Side-chain choices for a nanobody against an anti-sigma factor antagonist

A surface that mixes hydrophobic and charged side chains poses a chemical problem: a binder must shield the oily groups from water without leaving buried charges unpaired. The site considered here, on a Streptomyces anti-sigma factor antagonist, spreads both kinds across helices and loops.

Target sequence: MTGNRPDPEGHTELDVRTGRPTPDSRLITVSGELDRGTRDRFDRVARAVLAERPATVLVELSGTGFIDSSGLTSLINAYRTALQTGVRLALVAPSEPVARILALTGIDQVIDSYPTSGAALHA

Starting nanobody sequence: DVQLVESGGGLVQAGGSLRLSCAASGFTLSGYLVYWGRQAPGKGREWVSDIDLDGFNAYYASSVKGRFTISRDNAKNTLYLQMNNLKPEDTALYYCVKISGVGLDIDMVWGQGTQVTVSS

A model of the two together, with the target as the first chain:
């Protein structure tokens, strides 16, 4: 019954992975759709990573094909937490569709974005 | 009360054309950004095109640039997407999304979508 019919929310499952590109940074790689139905997974991972208080957190979005207002709120909340705790948070390689949404909403004027993790780390 | 209603979809042969409409009600289109998105079967949602409030600048996903043209008719409260030279990979549910909000208080309202099917 649920085979090829699109999910009413249109969701691809969200995959959220973490890494440590340098000793004082963390990488959060987000793939899929970041929205009301999937944001809890991102929020839990971001909370855990930010609680470590690394010097830098990078949120890599090349595999994120869609973001809605709930997903944007999750990114903004992570950014706000980072500011409050002395962590630098930046975005890496937003996909074409996500980059356009960030521009339409003005969030690209608030959260720094870089084309690669290396660029973000050396900024 | 706020609604976006898409129409103009259908079955078309590759190389053909369709014109989609997104009729807004319950709000004035001229005051808000509204964009076209699509979702192919079994795939994620993707942004397709948007146009500035004044209509001077239009933006397109690279996969459709040169083939699709967005336009805005504020007097008719309607957003349009002219789709030319359609390809089978353009097969998708096409929908509009209204963006509203101030600063970091963003909201999005979706239309129900109109199906476009492009046969090879």
């Amino acid at each position: 019954m649920t085979g090829n019919r699109p999910d009413p929310e249109g969701h691809t499952e969200l995959d959220v992975r973490t890494g440590r590109p340098t000793p004082d940074s963390r990488l959060i790689t987000v793939s899929g759709e970041l929205d009301r139905g999937t944001r809890d997974r991102f929020d839990r991972v971001a909370r855990a990573v930010l609680a470590e208080r690394p010097a830098t957190v990078l949120v890599e979005l090349s595999g994120t094909g869609f973001i809605d207002s709930s997903g944007l709120t999750s990114l903004i909340n992570a950014y706000r937490t980072a500011l409050q705790t002395g962590v630098r948070l930046a975005l890496v390689a937003p996909s074409e569709p996500v980059a356009r949404i960030l521009a339409l909403t003005g969030i690209d004027q608030v959260i720094d974005s870089y084309p690669t993790s290396g660029a973000a780390l050396h900024a | 009360d706020v609604q976006l209603v898409e129409s103009g979809g259908g079955l078309v042969q590759a190389g053909g054309s369709l014109r989609l409409s997104c009729a807004a009600s319950g709000f004035t289109l001229s005051g808000y950004l509204v964009y076209w998105g699509r979702q192919a079967p079994g795939k994620g949602r993707e942004w397709v095109s948007d146009i500035d409030l004044d209509g001077f600048n239009a933006y397109y996903a690279s996969s459709v640039k040169g083939r699709f043209t967005i336009s805005r008719d504020n007097a008719k409260n309607t957003l349009y997407l002219q789709m030319n030279n359609l390809k089978p990979e353009d097969t998708a549910l096409y929908y509009c999304v209204k963006i509203s909000g101030v600063g970091l208080d963003i909201d999005m309202v979706w239309g129900q979508g109109t199906q476009v099917t492009v046969s090879s």

All structures and binding effects described here are predicted by a model, and none is an experimental result. Each candidate is built from the parent sequence, meaning the best design so far, and compared with it.

What happens when the binder's first recognition loop, CDR1, changes leucine 33 to serine? Predicted affinity rises, and Ser33 joins the parent sequence. Both side chains rest against target Leu104, so the contacts do not explain the advantage of the smaller, polar one.

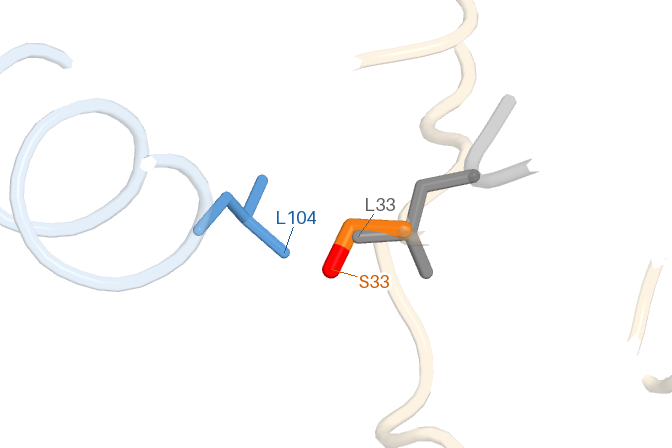
Leucine 33 to serine, with the old side chain in gray, the new one in orange and target Leu104 in blue. These views use one predicted model apiece and draw its polar contacts as dashes; only those that persist from model to model count as bonds in the text.

How does methionine 108 to threonine, in CDR3, affect the binder? It is expected to reduce affinity greatly and is dropped. Methionine lies against target Asp68 and Ser69, whereas threonine meets only Ser69. The short, branched side chain probably lacks the reach to cover both.

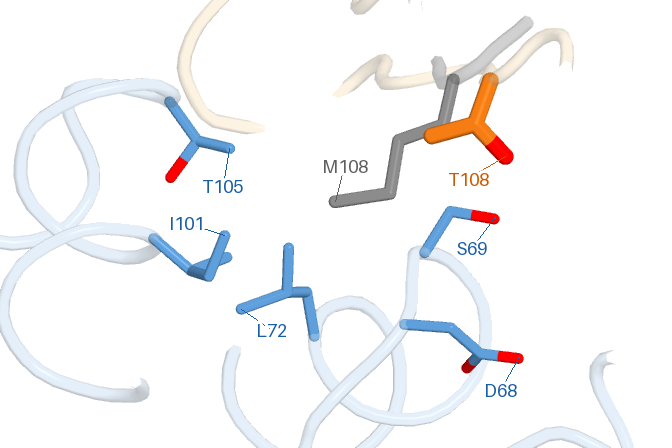
Methionine 108 to threonine, with target Asp68, Ser69, Leu72, Ile101 and Thr105.

What follows from pairing leucine 29 to phenylalanine in CDR1 with phenylalanine 56 to serine in CDR2? This candidate comes out ahead in the prediction, and both changes are kept. Neither position has a lasting contact with the target before or after, although binder Ser62 gains a backbone hydrogen bond to target Glu96. The effect may be indirect, through loop shape, and cannot be assigned to either change alone.

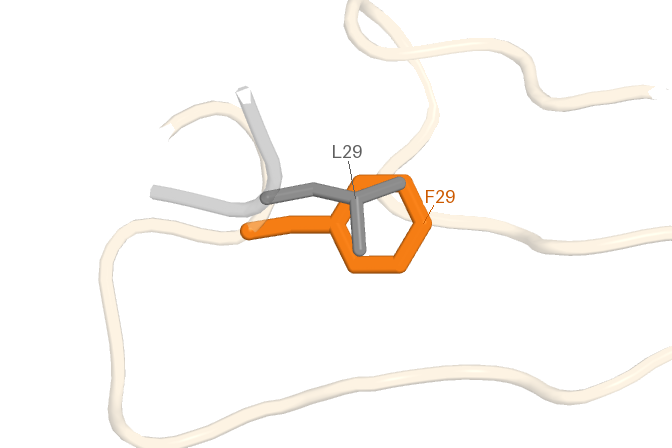
Leucine 29 to phenylalanine, with no target residue near enough to draw.

What does aspartate 50 to serine do in CDR2? Predicted affinity falls, so Asp50 stays. Aspartate forms a salt bridge with target Arg100 and touches target Leu104. Serine keeps the Leu104 contact but offers Arg100 only a hydrogen bond, which suggests that the negative charge matters.

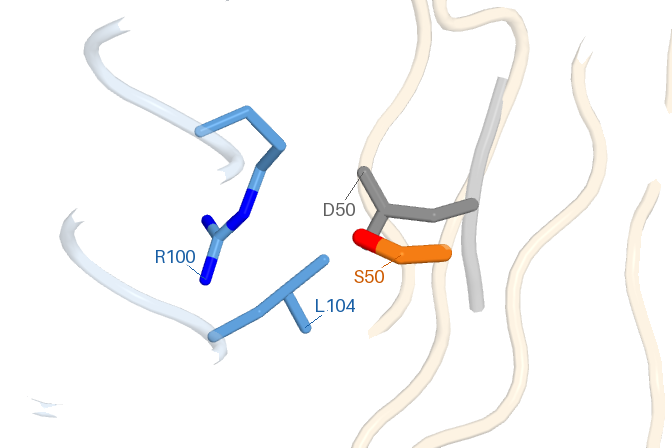
Aspartate 50 to serine, beside target Arg100 and Leu104.

How does the binder fare with tyrosine 35 to serine in CDR1? It is far less likely to bind, by the model, and the change is discarded. Tyrosine sits against target Ile101 and Leu104, and its ring plausibly shields this hydrophobic patch. With serine the model finds no reliable binding arrangement, so new contacts cannot be described.

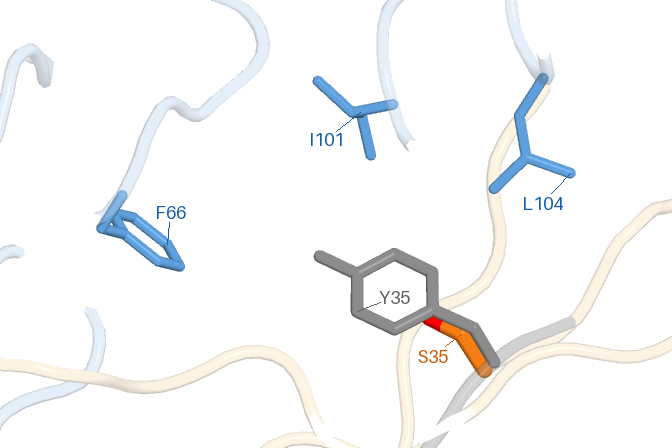
Tyrosine 35 to serine, with target Phe66, Ile101 and Leu104.

What if CDR2 changes aspartate 50 to glutamate? Predicted affinity falls sharply, leaving the parent sequence as it is. Aspartate pairs with target Arg100 beside target Leu104, but the glutamate complex is too uncertain to interpret. Since the charge is the same, the extra length may be the difficulty.

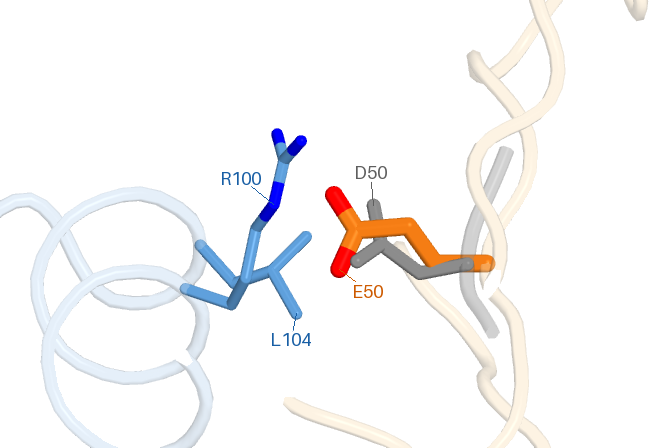
Aspartate 50 to glutamate, near target Arg100 and Leu104.

What is the effect of glycine 101 to asparagine in CDR3? It is expected to enhance affinity and is carried forward. Glycine has no consistent target contact, and asparagine only grazes target Thr105. So light a touch explains little, though replacing a flexible glycine might steady the loop.

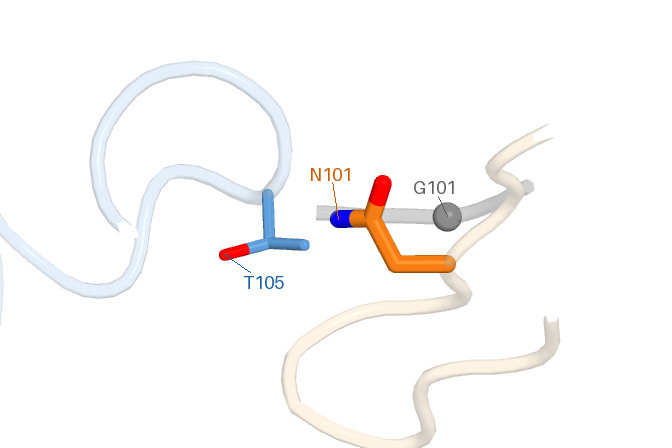
Glycine 101 to asparagine, next to target Thr105.

How do tyrosine 35 to phenylalanine in CDR1 and leucine 104 to aspartate in CDR3 perform together? The candidate comes out behind in the prediction and is set aside. Phe35 retains target Leu104 but loses Ile101. Binder position 104 leaves target Ile76 and Val110 for a salt bridge with Arg80. The new charge pair apparently fails to repay the lost hydrophobic contacts, although the two changes cannot be separated here.

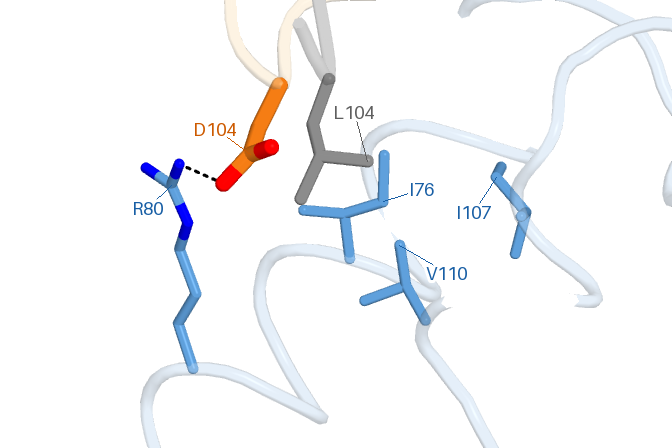
Binder leucine 104 to aspartate, with target Ile76, Arg80, Ile107 and Val110.

What does aspartate 50 to glutamate do now that the parent sequence carries Asn101? The result is again expected to be a much weaker binder, and Asp50 remains. This time glutamate preserves both the salt bridge to target Arg100 and the contact with target Leu104. Elsewhere, binder Trp47 loses target Glu96 and binder Ile99 loses target Thr105, suggesting that accommodating the longer acid shifts the interface.

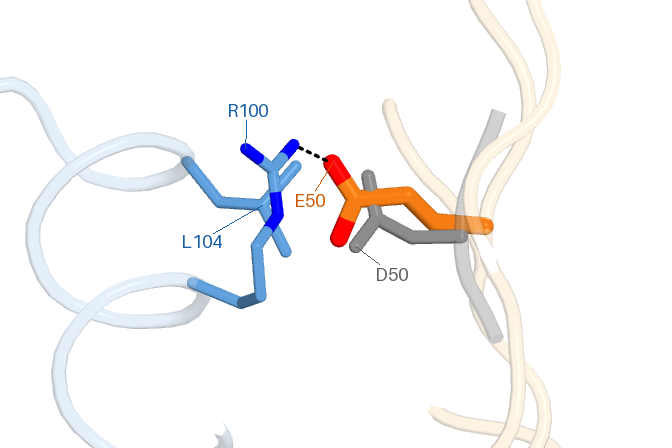
Aspartate 50 to glutamate, with target Arg100 and Leu104.

Where does leucine 104 to histidine, in CDR3, leave the binder? It is less likely to bind, by the model, so leucine is retained. Histidine touches and hydrogen-bonds to target Arg80 but gives up Ile76 and Val110. As with aspartate, a polar link seems a poor exchange for covering those hydrophobic side chains.

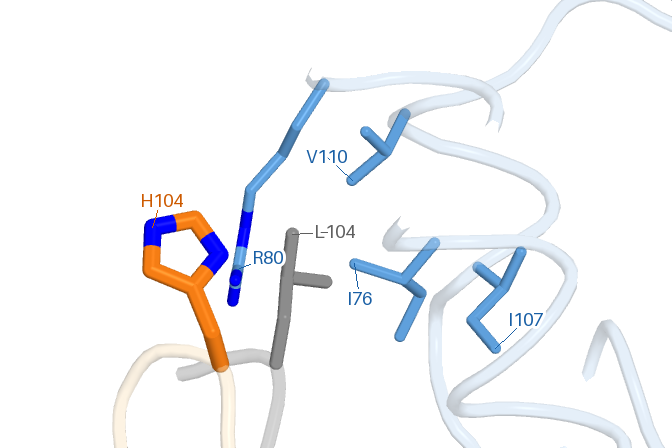
Binder leucine 104 to histidine, among target Ile76, Arg80, Ile107 and Val110.

What comes of combining aspartate 50 to glycine with tyrosine 59 to methionine, both in CDR2? Predicted affinity falls steeply, and neither change is kept. Glycine loses the salt bridge to target Arg100 and only brushes target Leu104. Methionine contacts both residues, where tyrosine meets just Arg100, and binder Trp47 trades target Glu96 for Ile101. The missing charge is a plausible cause, given the serine result at position 50, but Met59 may contribute.

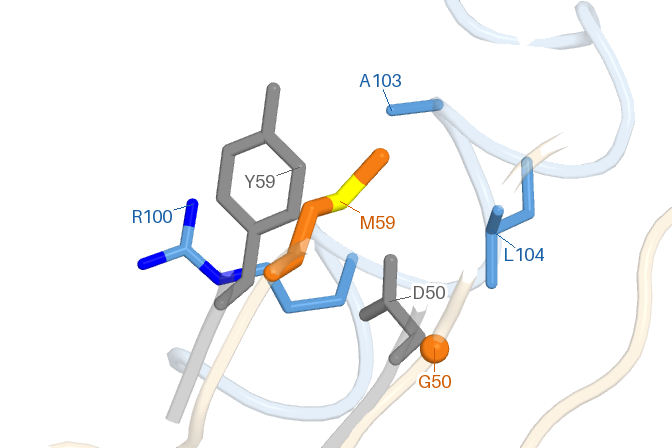
Aspartate 50 to glycine and tyrosine 59 to methionine, with target Arg100, Ala103 and Leu104.

How does isoleucine 106 to tyrosine in CDR3 compare with the parent sequence? It comes out far behind in the prediction and is rejected. Tyrosine keeps isoleucine's contacts with target Thr105 and Ile107, reaches Ile76 and adds a hydrogen bond to the Thr105 backbone. These contacts do not account for the outcome, though the bulky ring may be costly to accommodate.

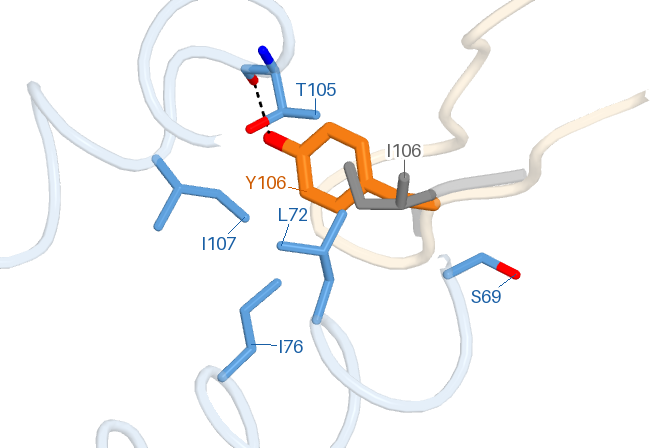
Isoleucine 106 to tyrosine, with target Ser69, Leu72, Ile76, Thr105 and Ile107.

What about aspartate 50 to threonine in CDR2? This change is expected to reduce affinity substantially and is not adopted. Threonine still touches target Arg100 and Leu104 but forms no salt bridge, and binder Tyr35 loses its contact with target Leu104. Both the lost charge and the disturbed neighbor may play a part.

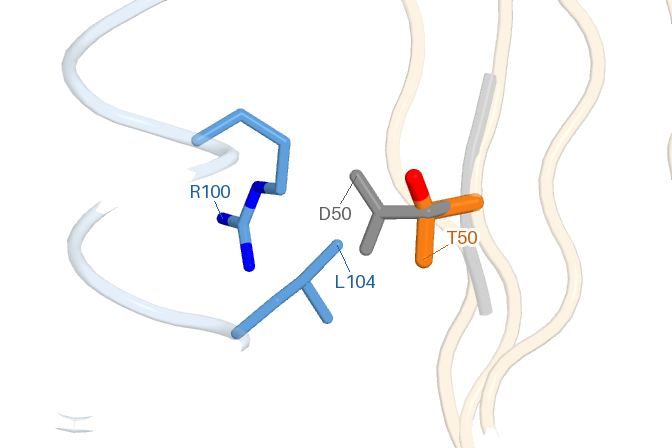
Aspartate 50 to threonine, alongside target Arg100 and Leu104.

What results when tyrosine 35 to phenylalanine in CDR1 accompanies asparagine 101 to leucine in CDR3? The candidate is much less likely to bind, by the model, and the parent sequence stands. Phe35 keeps target Leu104 but exchanges Ile101 for Phe66. Where asparagine grazes target Thr105, leucine also skims Ile76, Gly106, Ile107 and Val110. Meanwhile binder Leu104 loses target Val110, and binder Ile106 loses target Thr105. Glancing contacts may be displacing firmer ones, but neither change is tested alone.

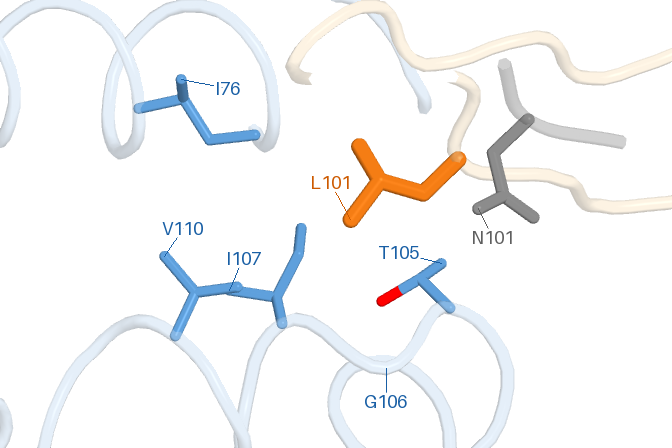
Asparagine 101 to leucine, with target Ile76, Thr105, Gly106, Ile107 and Val110.

How does the binder respond to asparagine 101 to aspartate together with isoleucine 106 to leucine, both in CDR3? Predicted affinity falls a long way, and both changes are dropped. Aspartate, like asparagine, only brushes target Thr105, while leucine keeps target Thr105 and Ile107 and adds Leu72. The contacts give no clear explanation. A charge near hydrophobic surface or the altered branching could be responsible.

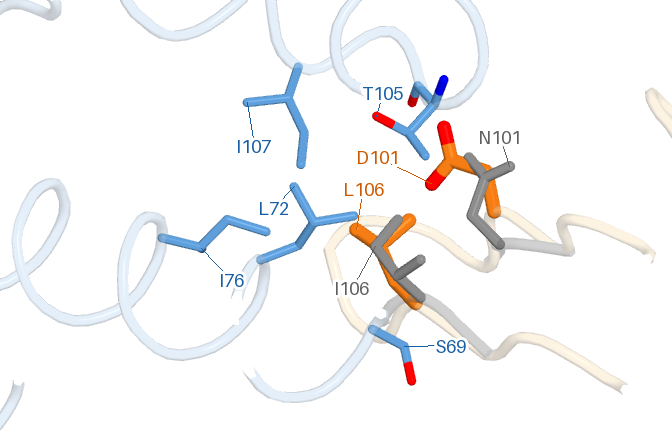
Asparagine 101 to aspartate and isoleucine 106 to leucine, with target Ser69, Leu72, Ile76, Thr105 and Ile107.

The best design overall combines leucine 29 to phenylalanine, leucine 33 to serine, phenylalanine 56 to serine and glycine 101 to asparagine. It is expected to be a much stronger binder than the starting nanobody, and its interface is modelled with confidence.

Final sequence: DVQLVESGGGLVQAGGSLRLSCAASGFTFSGYSVYWGRQAPGKGREWVSDIDLDGSNAYYASSVKGRFTISRDNAKNTLYLQMNNLKPEDTALYYCVKISNVGLDIDMVWGQGTQVTVSS

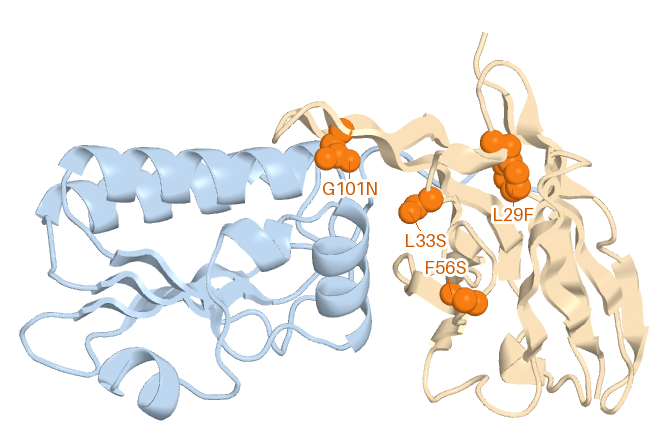
The whole final complex, with the target in pale blue, the binder in pale orange and side chains that differ from the start as orange spheres.

Against this target, the predictions favor hydrophobic coverage of the helices beside a precisely placed charge. Binder position 50 does best as aspartate, paired with target Arg100, and position 35 as tyrosine, over target Ile101 and Leu104. In CDR3, the preference is for Leu104 against target Ile76 and Val110, Ile106 against target Thr105 and Ile107, and a long Met108 reaching target Asp68 and Ser69. The modelled interface also draws on framework residues not varied here, including Arg45, which forms salt bridges with target Glu33 and Asp35, and the aromatic Trp47 and Trp110.

Small polar residues suit binder positions 33 and 101, as serine and asparagine respectively. The predictions argue against lengthening or neutralizing Asp50, removing the ring at 35, shortening Met108, putting tyrosine at 106, or trading the hydrophobic contacts of binder Leu104 for a polar link to target Arg80.